How does a small protein grip a largely helical surface where oily and aromatic side chains lie among charged ones? It has to cover the greasy parts without stranding a charge or crowding a neighbour. Here the surface belongs to an RNA polymerase sigma factor 54 core-binding domain-containing protein from Niallia circulans.

Target sequence: MNNPLIEVDQYIDEKINNLIDYVKSPSGNLYDFLLEQARFLNLSTLDFKYLSYFIYTVDENGYLSQPLESICSDFHIEKEKGEFILDILHGLEPAGIGARNLQESLLIQLQRKYSDNKLAQLIITDYFNLFASKKWRLIEKKLSVSIKKIQEIKDLIETLQPRPGL

Starting binder, 87 residues: MEEERRERGGGRSPEERERIAKLYDNIKKALKDAFVEKMEIYEKRLEEAKGDEEKRKKIEKRIEEATERYVENMVDLPREFVLAKRQ

Predicted complex (target, then binder):
């Protein structure tokens, strides 16, 4: 059994190379775009590699597919370091990329694109379940805002990208 | 060359994607287990070198180098399998 990893590595390397050649179509993909941005951030070598891993855990919708705590455990890094790397990812284009869920993605996009619309940010931060369930009257009551204002916020949020990886 | 490779060849079968995912998981686990074992050895050596700052710095440098290689290997794995899943 003295190096099953070498035989598996050779098999994996062959499969990786075949997939890379097959998928390496001329169309740019999300991961290349994110990695190119990361190269310009002047990160330490190790921080760049951590960010690269986070980038590869972004799923096809643009969300982080591995929980942050799990990533930190895998790399034996402190939660604060993992949060630092994740914040860097959240600052990349497209807005909302690498969010842990839809709520966070929308909030990142609102903060970046509509930073002065505090009502929209409040609704997504504190009233997201009511908003997603279309409980407009409850939101109107709790925030003392008109239904017309809530409709404006709804229309604004509908301009955002719920799946920024697409 | 066959023009059949137009774009992406039509994607992977569900059975092939599942086999690739299992292989990915197995390799990832093997890499993680080996890294954990190596880190436990270095942590023990750091404890044994308590009070010897020069020796501790050498061990810390080896930990950093091992971590960088581990992270590089871990990054290489999902590159392939993420692309396979998107097909």
């Amino acid at each position: 059994m003295n190096n099953p990893l070498i035989e598996v590595d050779q098999y994996i390397d062959e499969k990786i190379n075949n997939l890379i050649d097959y998928v390496k179509s001329p169309s740019g993909n999300l991961y290349d775009f994110l990695l190119e941005q990361a190269r310009f951030l002047n990160l330490s070598t190790l921080d760049f590699k951590y960010l690269s891993y986070f980038i590869y855990t972004v799923d096809e919708n643009g969300y982080l597919s591995q929980p942050l705590e799990s990533i930190c455990s895998d790399f034996h890094i402190e939660k604060e370091k993992g949060e630092f790397i994740l914040d860097i990812l959240h600052g990349l284009e497209p807005a909302g990329i690498g969010a842990r869920n839809l709520q966070e993605s929308l909030l990142i996009q609102l903060q970046r694109k509509y930073s002065d619309n505090k009502l929209a940010q409040l609704i997504i931060t504190d009233y997201f379940n009511l908003f997603a369930s279309k409980k407009w009257r409850l939101i109107e009551k709790k925030l003392s805002v008109s239904i017309k204002k809530i409709q404006e916020i709804k229309d604004l949020i509908e301009t955002l990208q719920p799946r920024p990886g697409l | 060359m066959e023009e059949e490779r137009r774009e992406r060849g039509g994607g992977r079968s569900p059975e092939e994607r599942e086999r690739i995912a299992k292989l990915y998981d197995n390799i990832k686990k093997a890499l993680k287990d080996a890294f954990v074992e190596k880190m436990e050895i270095y942590e023990k050596r750091l404890e044994e070198a308590k009070g010897d700052e020069e020796k501790r710095k050498k061990i810390e440098k080896r930990i950093e180098e091992a971590t960088e290689r581990y992270v590089e290997n871990m990054v290489d794995l999902p590159r392939e399998f993420v692309l396979a899943k998107r097909q």

All structures and outcomes here are model predictions, and none comes from an experiment. Each mutant is made from the template, the best design so far, and compared with it. Edits are always in the binder, and target residues are identified as such. The starting binder cannot be placed on the target with confidence.

## Mutant 1

Does E72A+L83I loosen the binder's hold? No, the predicted hold is about the same. These helix 3 edits remove a negative charge and reshape an oily side chain. The binder still has no dependable pose, and the template stays.

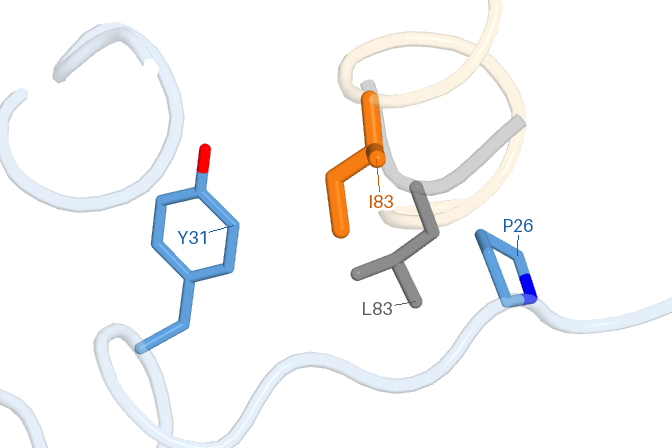
L83I near the target's P26 and Y31, with the old binder laid onto the new pose, the old side chain gray, the new one orange and target residues blue. Each close-up shows one of several predicted models, with close polar atoms joined by dashes; some don't hold up in repeat predictions, and the text doesn't count them.

## Mutant 2

Would dropping L23K+E80G mean missing a better binder? No, it is predicted to bind about as well as the template, which stays. Helix 2 trades an oily side chain for a charge and helix 3 gains a flexible glycine, but the placement remains uncertain.

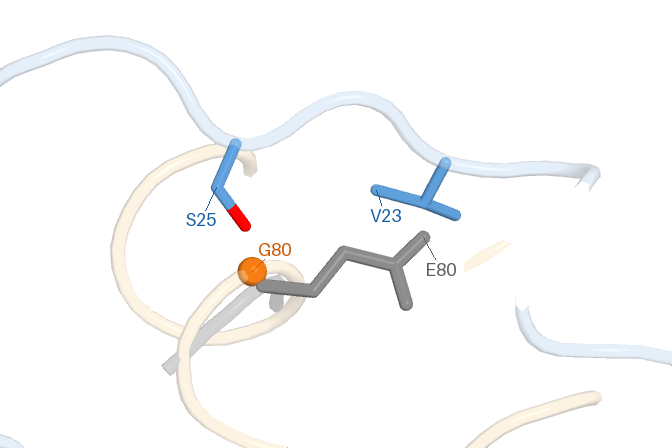
E80G near the target's V23 and S25, with the old binder laid onto the new pose.

## Mutant 3

Does K28S+F35Y give the target a stronger partner? No, a weaker one is predicted, and it is discarded. Helix 2 loses a positive charge and gains a hydroxyl on an aromatic ring. With neither design reliably docked, contacts cannot explain the decline.

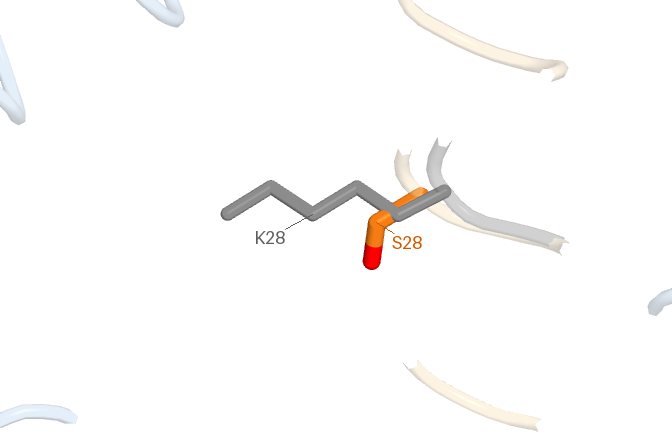
K28S, with the old binder laid onto the new pose and no target residue close enough to draw.

## Mutant 4

Does Y70F+E80D+R86M reduce the hold? Yes, the modelled hold is reduced, so the template stays. Helix 3 loses a hydroxyl, has an acid shortened and swaps arginine for oily methionine. No trustworthy pose shows which matters.

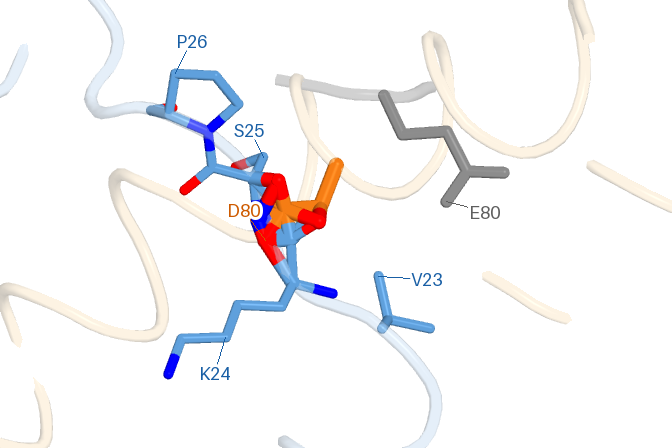
E80D near the target's V23, K24, S25 and P26, with the old binder laid onto the new pose.

## Mutant 5

Is R79Y+R86Y worth keeping? No, predicted binding declines. Tyrosines replace two arginines late in helix 3, offering flat rings in place of charge, yet the binder finds no definite seat.

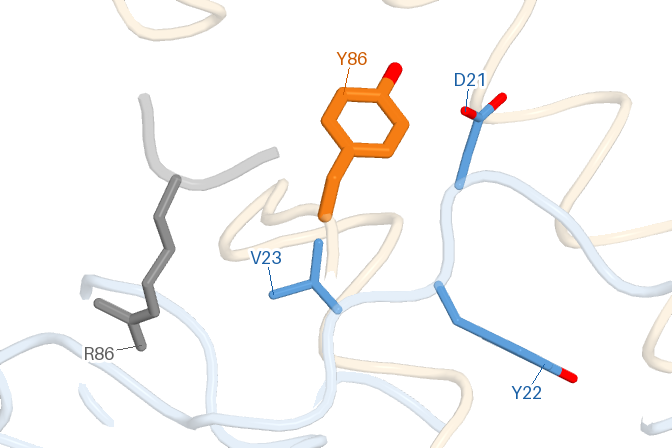
R86Y near the target's D21, Y22 and V23, with the old binder laid onto the new pose.

## Mutant 6

Is R8Y+V75T a stronger partner than the template? No, it is computed to be weaker and is set aside. Helix 1 gains a ring, while in helix 3 threonine keeps valine's shape but adds polarity. That could hurt in an oily contact, though the pose is too uncertain to tell.

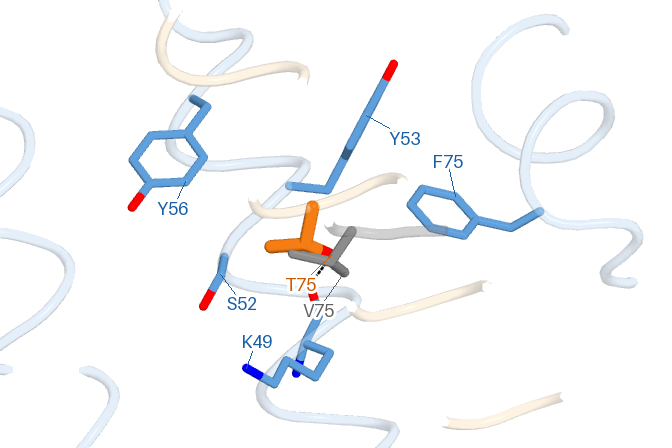
V75T near the target's K49, S52, Y53, Y56 and F75.

## Mutant 7

Does K32I+E68S+V71I weaken the grip? No, the predicted grip hardly changes, and the template stays. Helices 2 and 3 each lose a charge and position 71 grows by a carbon, still without a settled pose.

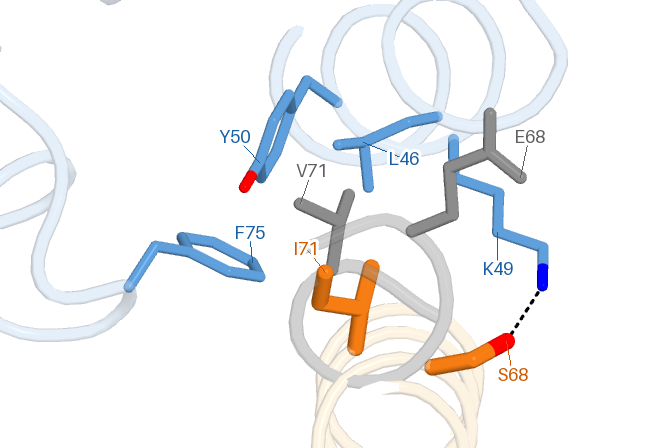
V71I and E68S near the target's L46, K49, Y50 and F75.

## Mutant 8

Would passing over V36S+M74W+E80K cost us a better binder? No, binding is expected to decline. Helix 2 gains a small polar residue, and helix 3 a bulky ring and a reversed charge. The docking is too doubtful to assign blame.

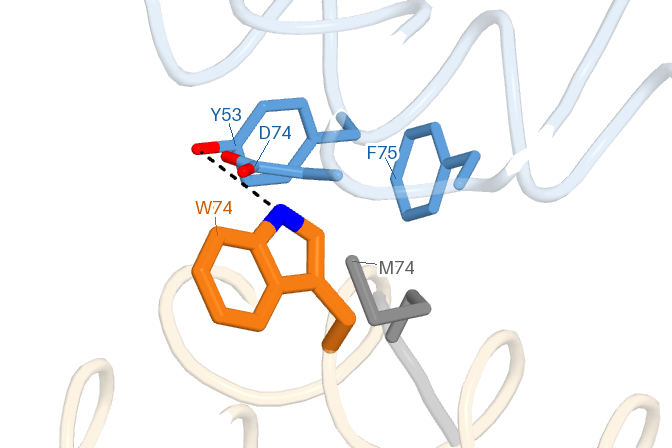
M74W near the target's Y53, D74 and F75.

## Mutant 9

Does K28Y+R86F make a stronger partner? No, the prediction is a weaker one, so it is dropped. Aromatic rings replace positive charges in helices 2 and 3, and again no reliable interface emerges.

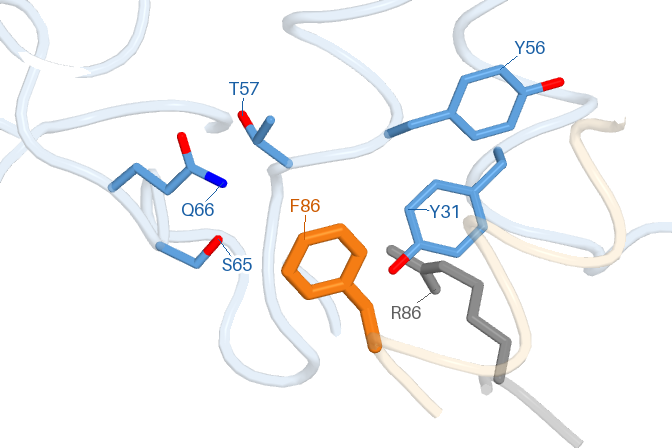
R86F near the target's Y31, Y56, T57, S65 and Q66, with the old binder laid onto the new pose.

## Mutant 10

Does F35G+E68I lessen the hold? Yes, the computed hold falls, and the template stays. Helix 3 trades an acid for an oily branch, while helix 2 exchanges a ring for glycine. Glycine may destabilize that helix, but there are no dependable contacts to consult.

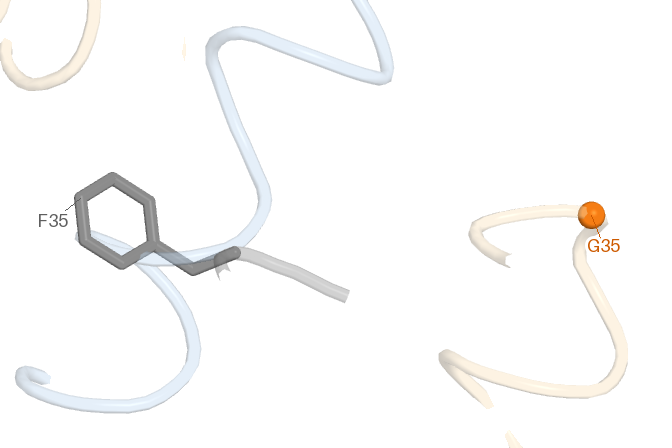
F35G, with the old binder laid onto the new pose and no target residue close enough to draw.

## Mutant 11

Would dropping D76L+L83Y mean missing a better binder? Yes, it is predicted to bind better and becomes the template. The binder now has a credible pose. In helix 3, Y83 lies against the target's P26, S27, G28 and Y31, while L76 only grazes the target's I16.

A broad ring plausibly covers this proline and tyrosine patch better than leucine or mutant 1's isoleucine. Removing the acid at 76 may also help, and the two effects cannot be separated.

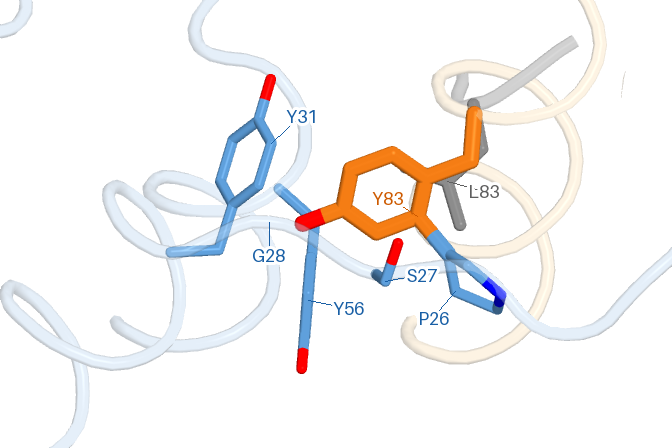
L83Y near the target's P26, S27, G28, Y31 and Y56, with the old binder laid onto the new pose.

## Mutant 12

Does I27F+R79I give the target a stronger partner? No, a far weaker one is predicted, and it is rejected. In the template, I27 of helix 2 rests on the target's K15 and L19, and R79 of helix 3 lies against the target's Y56. The mutant loses its defined pose altogether.

Phenylalanine may be too bulky at 27, and isoleucine may lack arginine's reach along a tyrosine ring. Either could be responsible.

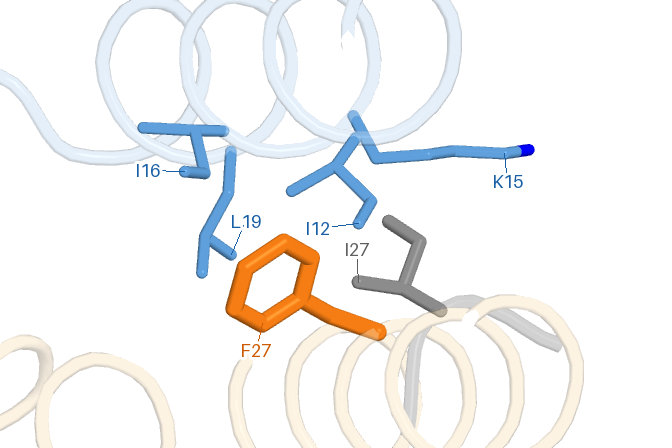
I27F near the target's I12, K15, I16 and L19.

## Mutant 13

Does E2L+P78L loosen the hold? No, the predicted hold is far firmer, and this becomes the template. Position 2, in helix 1, makes no lasting target contact before or after. In helix 3, L78 keeps proline's contacts with the target's Y53 and Y56 and also reaches T57. Elsewhere, binder E68 meets the target's L46 and binder R86 hydrogen-bonds to the backbone of the target's V58, while binder I20 leaves the target's V23.

Leucine offers more oily surface and restores the backbone NH that proline lacks, probably steadying the helix. That makes P78L the likelier cause, though it is not tested alone.

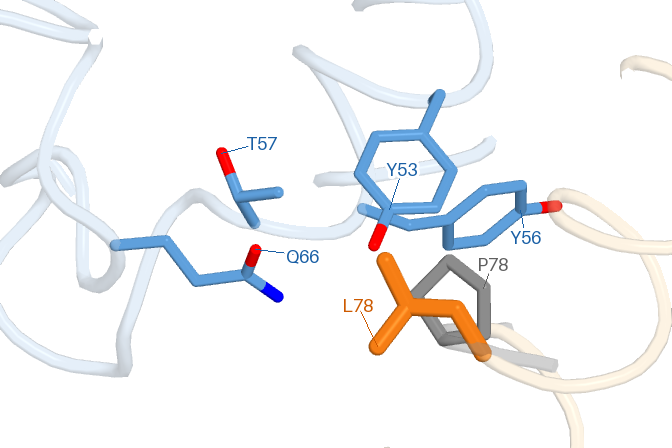
P78L near the target's Y53, Y56, T57 and Q66.

## Mutant 14

Is Y24H+T67S one to keep? No, predicted binding falls sharply. Y24 in helix 2 brushes the target's Y53, and T67 in helix 3 sits against the target's L46, but neither replacement keeps a steady contact. Binder E68 also loses the target's L46.

Serine lacks threonine's methyl group, which may be what suits that leucine. The smaller, more polar histidine could share the blame.

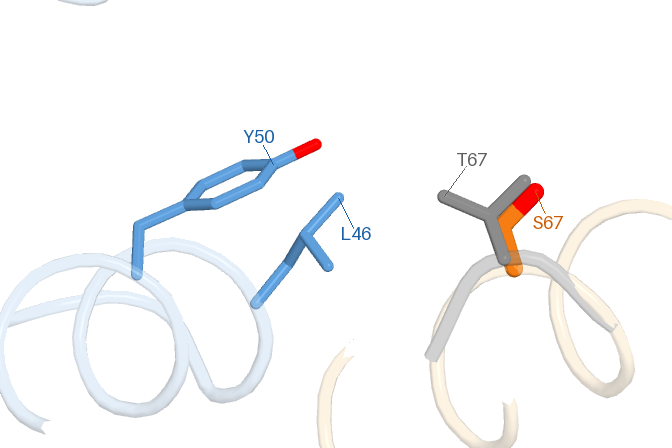
T67S near the target's L46 and Y50.

## Mutant 15

Does V71I+A84P make a stronger partner? No, it is modelled as far weaker, and the template stays. In helix 3, V71 nestles among the target's L46, K49, Y50 and F75, and isoleucine keeps all but L46. Proline loses A84's contact with the target's V23. Binder E68, N73 and Y83 also part from the target's L46, I16 and S25, respectively.

Such scattered losses suggest that proline distorts the helix. V71I also appears in the roughly neutral mutant 7, but with no settled pose there, that does not clear it.

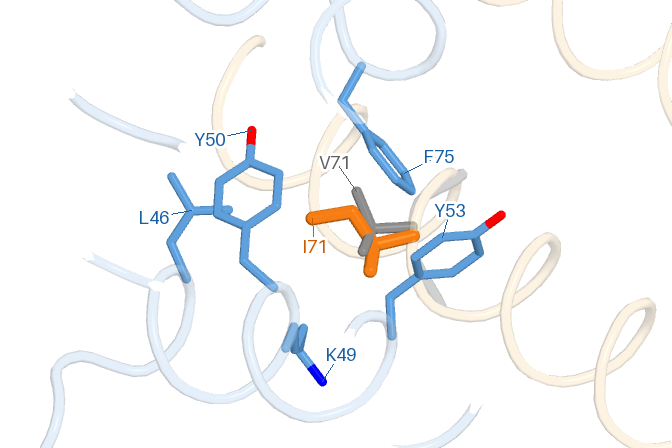
V71I near the target's L46, K49, Y50, Y53 and F75.

## Mutant 16

Does F35Y+Y70F+R86Q reduce the hold? No, the predicted hold becomes firmer, making this the template. In helix 2, Y35 lies on the target's H76 as phenylalanine did. In helix 3, F70 stays against the target's F75 but loses the hydrogen bond to the backbone of the target's D74. Q86 only skims the target's P26 and Y31, giving up arginine's hydrogen bonds to the target's Y31 and V58 backbone and its packing on Y31 and E60.

These contacts do not explain the gain. F35Y and Y70F each appear in an earlier mutant that fares worse, so their value may depend on context.

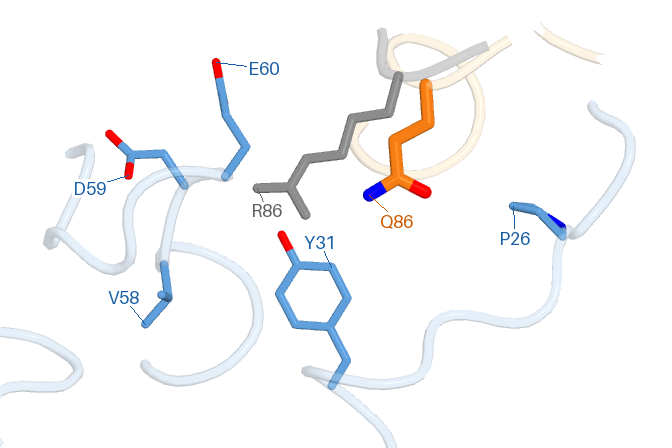
R86Q near the target's P26, Y31, V58, D59 and E60.

## Mutant 17

Would dropping E72R+L78F mean missing a better binder? No, predicted binding declines, so it goes. In helix 3, R72 still touches the target's K49, but like charges replace glutamate's salt bridge. F78 meets the target's Y53, Y56 and T57, as leucine does. Binder M74 and V75 lose the target's Y53 and S52, while binder I27, A30 and F70 pick up the target's I16, I12 and H76, respectively.

Charge repulsion, a larger ring shifting the helix, or both could account for the result.

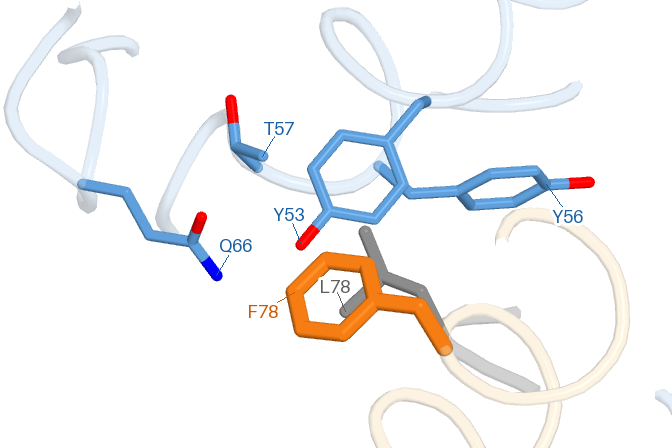
L78F near the target's Y53, Y56, T57 and Q66.

## Mutant 18

Does K32R+K38F+Q86M give the target a stronger partner? No, a far weaker one is predicted, and it is not kept. In helix 2, R32 preserves lysine's salt bridge with the target's D74. F38 still leans on the target's L5 but loses the salt bridge to the target's D9. In helix 3, M86 retains only glutamine's faint touch on the target's Y31.

The lost charge pair is the clearest suspect, although no mutant isolates it.

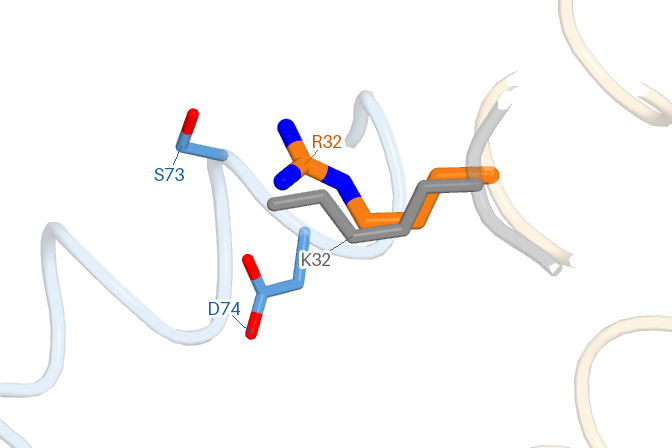
K32R near the target's S73 and D74.

## What the target wants

The best design is mutant 16, which carries E2L+F35Y+Y70F+D76L+P78L+L83Y+R86Q. It is predicted to bind far better than the start, with a confidently modelled interface.

Final binder: MLEERRERGGGRSPEERERIAKLYDNIKKALKDAYVEKMEIYEKRLEEAKGDEEKRKKIEKRIEEATERFVENMVLLLREFVYAKQQ

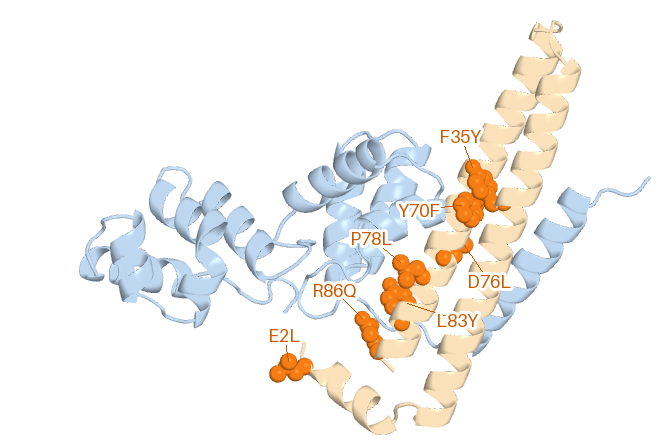
The final complex, with the target pale blue, the binder pale orange and side chains that differ from the start as orange spheres.

The predictions favor an unbroken helix 3 with a mostly nonpolar face. Binder T67 and V71 put compact branches against the target's L46, and F70, V71 and M74 gather around the target's F75. Binder V75 and L78 cover the target's Y53 and Y56, with the long R79 also hydrogen-bonding to that Y56. A ring at binder position 83 suits the target's P26 and Y31, next to a small A84 against the target's V23. From helix 2, I27 and L31 supply aliphatic contacts with the target's L19 and I12, and Y35 a ring against its H76.

Around this core, the models favor matched charges: binder K28 and K32 with the target's D74, binder K38 and R69 with its D9, and binder E72 with its K49. They disfavor designs with proline at 78 or 84, larger rings at 27 or 78, shorter side chains at 67 or 79, or broken salt bridges at 38 or 72. Since edits always come in groups, each of these warnings is an inference.